The target is the Mth938-like domain-containing protein from Legionellaceae.

Target sequence: MEIQLESTEPHTIRSYSDQSVLVSDKTLYHSCIISRQSIQTTWPIHTIEELTVDHLAALLQDKPDVIILGHTGKPTLLPHIASELSKQKIGIECMPLGAACRTFNVLLSEHRAVVLGIILAG

Starting nanobody, numbered sequentially like the target: QVQLVESGGGLVQAGGSLRLSCAASGFTVSTTNNHWYRQAPGKEREWVAAIFRSLGLTHYADSVKGRFTISRDNAKNTVYLQMNSLKPEDTAVYYCNVDDFSDDGDDDQYWGQGTQVTVSS

Modelled complex:
Amino acid sequence: MEIQLESTEPHTIRSYSDQSVLVSDKTLYHSCIISRQSIQTTWPIHTIEELTVDHLAALLQDKPDVIILGHTGKPTLLPHIASELSKQKIGIECMPLGAACRTFNVLLSEHRAVVLGIILAG
Amino acid sequence: QVQLVESGGGLVQAGGSLRLSCAASGFTVSTTNNHWYRQAPGKEREWVAAIFRSLGLTHYADSVKGRFTISRDNAKNTVYLQMNSLKPEDTAVYYCNVDDFSDDGDDDQYWGQGTQVTVSS
């Protein structure tokens, strides 16, 4: 799915599928973390239900104000994690992969401290 | 049939307030990400505000932060943009945008036809 956004940011998400994401002319087939500062291609998670403290630490590395989690599974809420991050003034939102990519691109283009975690089963 | 109908635009003096409404039919706003965009004559469409499905987080463009508030009334299936302390630079057509995502991964975006806001100096 191509994403139609005006953006000059190099880490803008260009397209996605159920098995991949295209960013910076690279197609990534595994779970990854994307921010303005970095693309982390080794994130060993395959379902949102697997999320651990170590997975969260990787998402927090670039000191986000908001974390967007995109996944291909059933709609999921993370109320305990969201409550804990809210104490640090960090928002976390889970959504389908396509909505997550589009939401990340908007916040990135507005220079927000946003981190996108992409969870792929593969 | 999915529809988004914006209303509440008009002519207002600088420093004034308006509330825009985006009434949705054919889907439920509580299950979508909702955005407001605007486009001034001769300029590119720019993002203004978002309210997200999960937890209802809100985000704003720097140019409107502190002056505009996005909100959602699930009972009326309507998204709002409260615009305070309006400036001539806020003059634009305002569009409601919805990311409607289904269980099957069919991600659809819908746009309203827009409502004109004109702020006179």

All structures and effects on binding are computed, not measured.

The first candidate carries D107→W in the binder's CDR3, and its predicted binding trails that of the starting design. Neither version settles into a reliable position on the target, so contacts cannot explain the difference. The starting design is kept.

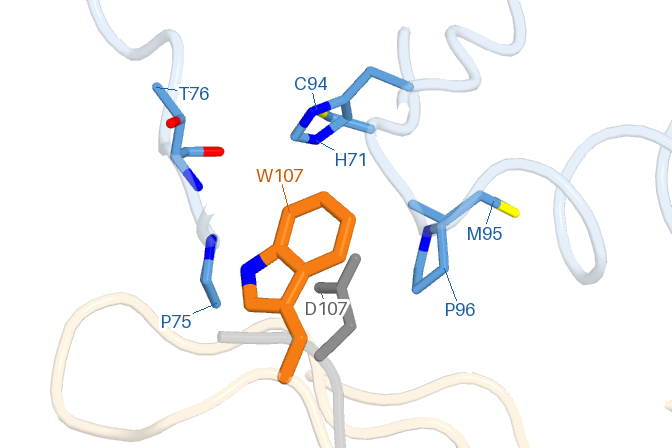
D107→W near target P75, M95 and P96, with the old binder laid onto the new pose, the old side chain gray, the new one orange and target residues blue. Each close-up shows one of several predicted models, with close polar atoms joined by dashes; the description keeps to bonds found in a majority of the models.

With the starting design as the baseline, F52→L in CDR2 together with D107→E and Q109→R in CDR3 raises predicted affinity. A defined complex now appears. Binder L52 rests against target E93 and T103, R109 lies along target R102 despite their shared positive charge, and E107 makes no lasting contact. The smaller, more flexible leucine may fit better than the ring, but no mutation is isolated. All three are carried forward.

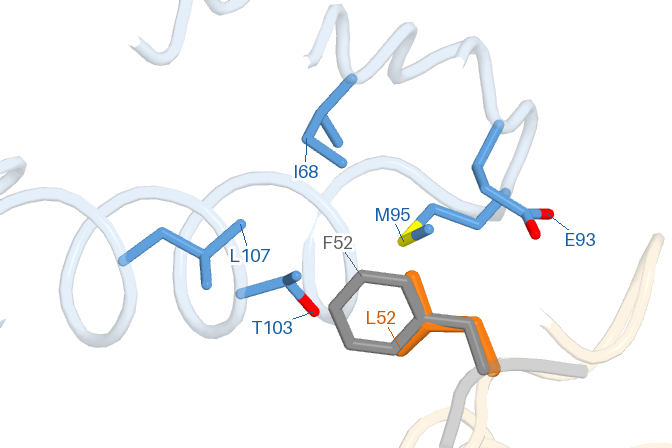
F52→L among target I68, E93, M95, T103 and L107.

Combining L52→D, S54→R and L57→R in CDR2 brings a large predicted loss in complex formation. In the best design so far, all three positions touch target E93, with S54 hydrogen bonding to it and to the backbone of target C94. The candidate has no dependable placement and is dropped. An aspartate beside E93 may be repelled, and the arginines may be too bulky.

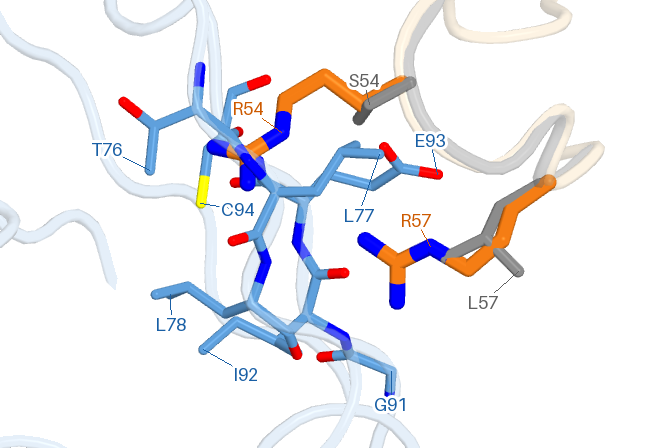
L57→R and S54→R laid onto the earlier pose, near target L77, G91, E93 and C94.

No effect on affinity is expected from L57→M in CDR2. The leucine touches target E93 and hydrogen bonds to it through its backbone, whereas the methionine loses that bond and lies against target V66, G91 and E93. Binder K65 also approaches the like-charged target R112. These changes may offset one another, and L57 stays.

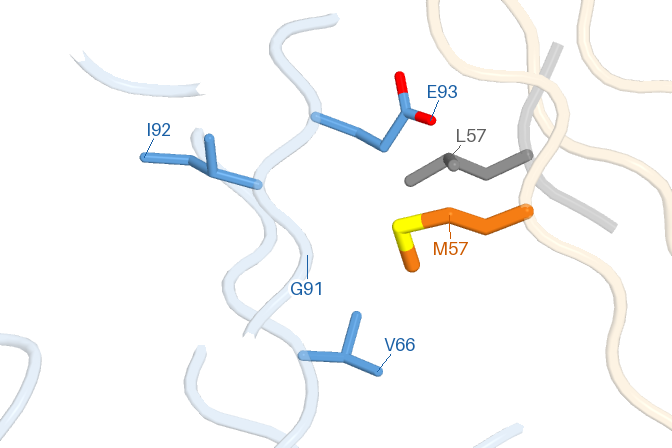
L57→M beside target V66, G91, I92 and E93.

According to the prediction, the R109→D variant in CDR3 binds far worse than the best design so far. Aspartate might seem the natural partner for target R102, yet no well-defined complex remains. The long arginine side chain may supply useful contact with R102, or another acid may be unwelcome in an already acidic CDR3. R109 is retained.

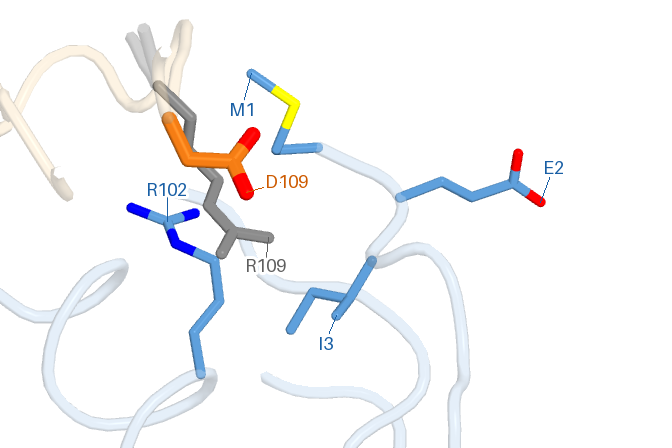
R109→D near target M1, E2, I3 and R102.

Relative to the best design so far, a candidate with L57→S in CDR2 and S102→G in CDR3 is predicted to bind better. Binder S57 only grazes target E93, giving up the leucine's closer contact and backbone bond, while G102 brushes target P96 where the serine had no steady partner. The binder shifts, and its H59 gains hydrogen bonds to target E110 and R112 as W47, R53 and Y60 lose contacts. The smaller residues may permit this reseating. Both mutations are carried forward.

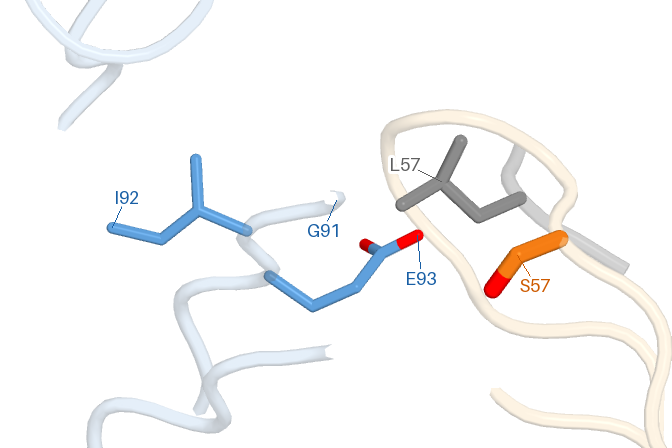
L57→S beside target G91, I92 and E93.

Predicted binding by the variant with N34→V in CDR1 and S54→L in CDR2 falls far behind that of the best design so far. Position 34 has no stable target contact in either form. Leucine at 54 trades the serine's hydrogen bonds to target E93 for nonpolar contact with target V66, I68 and E93. The binder moves, its L52 leaves target E93 and T103, and its L55 loses a backbone bond to E93. A new salt bridge from binder R53 to E93 apparently cannot compensate, and neither mutation is kept.

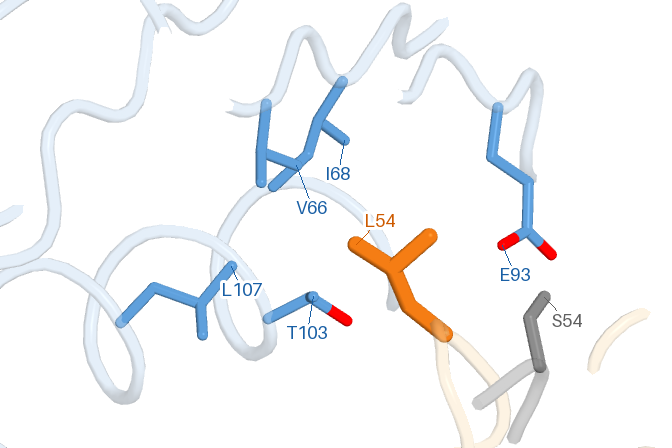
S54→L among target V66, I68, E93, T103 and L107, with the old binder laid onto the new pose.

Taking the best design so far as the baseline, T32→S in CDR1, R53→A in CDR2 and D100→R in CDR3 together raise predicted affinity. Position 32 stays without a steady partner, and position 100 loses its contact with target A99. Where R53 lay against target M95, the alanine lightly touches target E93, C94 and M95. The binder shifts so that its G56 and S57 backbones hydrogen bond to E93 and W47 regains target E110, while H59 loses its bonds. Less bulk at 53 may help CDR2 settle against the target's strand, though this is not tested alone. All three are adopted.

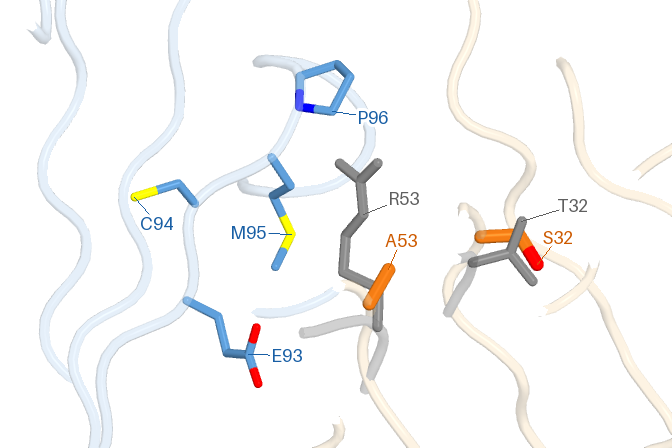
R53→A and T32→S, with target E93, C94, M95 and P96.

The predicted consequence of D99→A in CDR3 is a large loss of binding. Binder D99 lies against target R102 and forms a salt bridge with it, which alanine cannot do, and the candidate finds no reliable binding position. As the only mutation, it suggests that this charge pair anchors CDR3. D99 is retained.

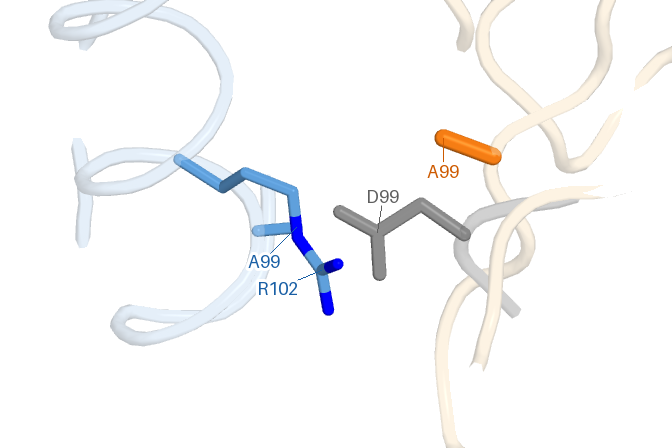
Binder D99→A beside target A99 and R102.

The expected effect on affinity of L52→P and A53→L in CDR2, with D106→S in CDR3, is strongly detrimental. Beforehand, binder L52 contacts target E93 and T103, A53 skims target E93 to M95, and D106 has no steady partner. Afterwards the complex is poorly defined. Proline may distort CDR2, and leucine may crowd the target's strand. The set is discarded.

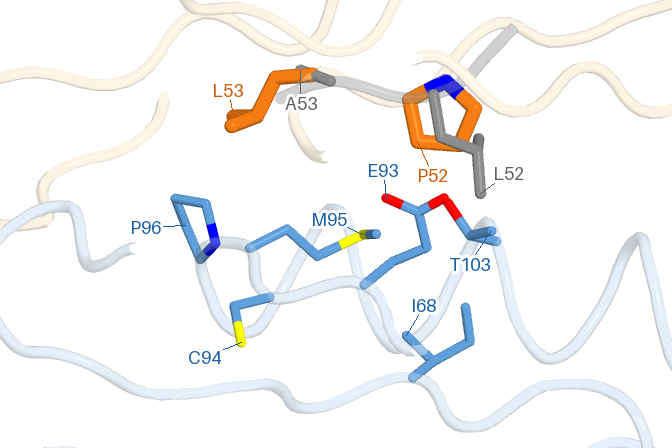
L52→P and A53→L near target E93, C94, M95 and T103.

A candidate with N33→D in CDR1 and D104→Y and R109→L in CDR3 is predicted to bind far worse than the best design so far. It adopts a different orientation. Binder position 33 loses its hydrogen bond to target T103, position 104 leaves target Y16 for faint contact with target G73 to P75, and L109 still lies against target R102. The lost bond may contribute, but the three effects cannot be separated. None is kept.

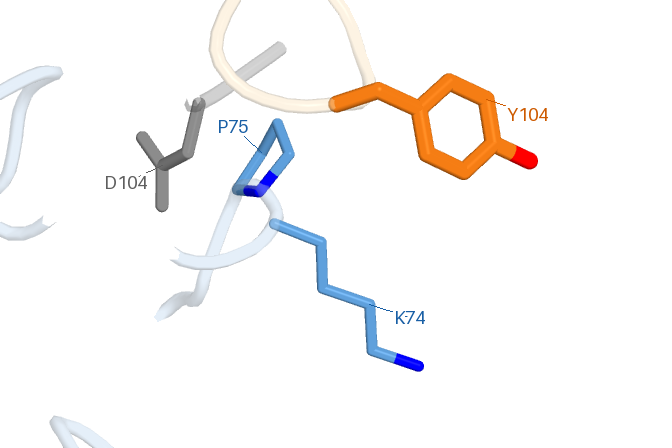
D104→Y near target K74 and P75, with the old binder laid onto the new pose.

Against the best design so far, the variant with D99→Y and D104→W in CDR3 is expected to bind much worse. The mutations remove the salt bridge to target R102 and replace the residue touching target Y16, and no credible complex remains. Since D99→A alone does similar damage, the missing charge at binder position 99 could account for the result. Both aspartates stay.

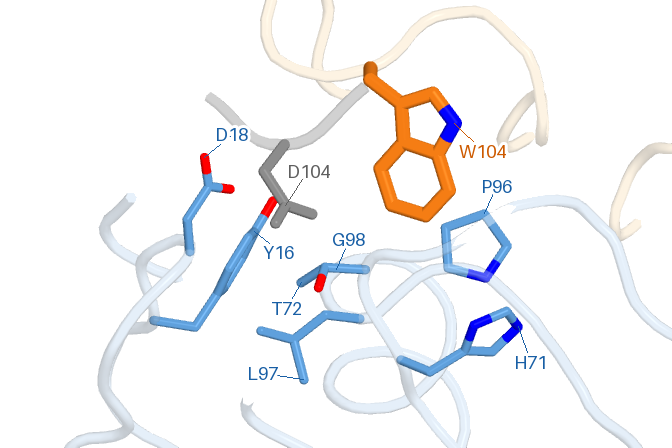
D104→W laid onto the earlier pose, near target Y16, H71, P96 and L97.

Predicted binding by the variant with only D106→S in CDR3 surpasses that of the best design so far. The aspartate has no persistent contact, and the serine just reaches target P96. As the binder shifts, its S54 and L55 close against target E93 and H59 bonds to target R112, while G56 and Y60 lose backbone bonds. The benefit may be indirect, from removing a charge in an acidic loop. The mutation is carried forward, and its success points to L52→P or A53→L as the cause of the earlier combined loss.

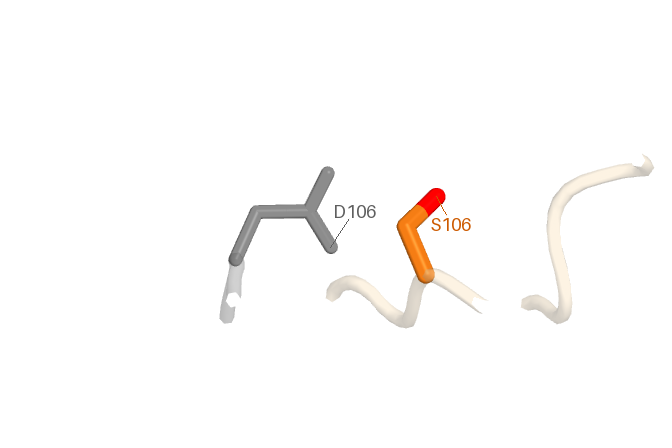
D106→S, with the old binder laid onto the new pose and no target residue close enough to draw.

V29→I in CDR1 keeps predicted affinity at about the level of the best design so far. Neither side chain engages the target steadily, which probably explains the tolerance. Elsewhere, binder N33 and W47 pick up target M95 and S109, and binder S54 loosens against target E93. V29 is retained.

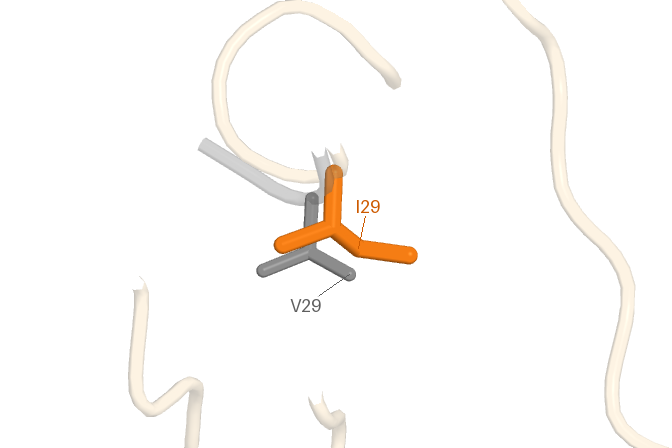
V29→I, with no target residue close enough to draw.

Together, L52→F, S54→R and S57→T in CDR2 bring a large predicted loss in complex formation. Binder F52 keeps the leucine's contacts, and T57 still hydrogen bonds to target E93. R54, however, lies against target L77 instead of bonding to E93, and binder L55 also loses its hold on E93. Binder Y60 and D62 gain polar contacts with target R112 in place of H59. Disruption around position 54 is a plausible cause, though it is not isolated. The set is rejected.

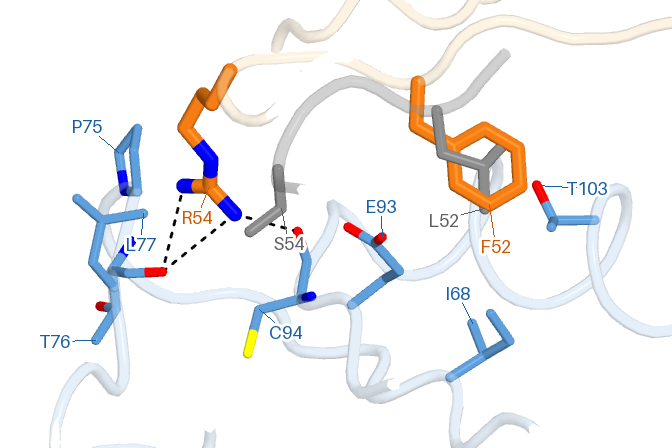
L52→F and S54→R near target I68, L77, E93 and T103.

The best design overall carries T32→S, F52→L, R53→A, L57→S, D100→R, S102→G, D106→S, D107→E and Q109→R. It forms a confidently modelled complex and is predicted to bind far better than the starting design.

Final sequence: QVQLVESGGGLVQAGGSLRLSCAASGFTVSTSNNHWYRQAPGKEREWVAAILASLGSTHYADSVKGRFTISRDNAKNTVYLQMNSLKPEDTAVYYCNVDRFGDDGSEDRYWGQGTQVTVSS

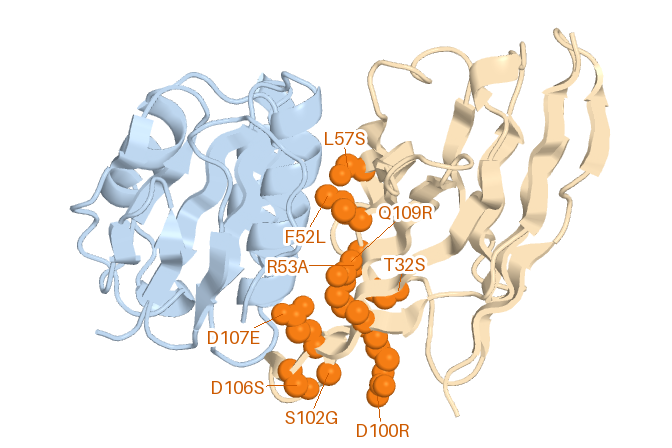
The whole final complex, with the target pale blue, the binder pale orange and side chains that differ from the start as orange spheres.

The predictions favor a binder that holds both target E93, on a strand, and target R102, on a helix. At E93 they favor a CDR2 with leucine at 52 and small residues at 53, 54 and 57, offering hydrogen bonds from the S54 and L55 backbones and from S57. At R102 they favor acidic side chains: binder D99 forms a salt bridge, as does E107 in the final complex, where it also bonds to the backbone of target G98 and A99. Binder R109 lies alongside R102 despite the like charge, and a small neutral residue is preferred to aspartate at binder position 106.

Aromatic side chains cover the nonpolar surface, with binder F101 on target M95, P96 and A99 and binder W47 on target V106 and L107. Binder N33 and H59 add hydrogen bonds to target T103 and R112. The predictions argue most directly against removing the binder's acid at 99 or placing one at 109. On the weaker evidence of combined mutations, they also disfavor bulky residues at binder positions 54 and 104, and proline or aspartate at 52.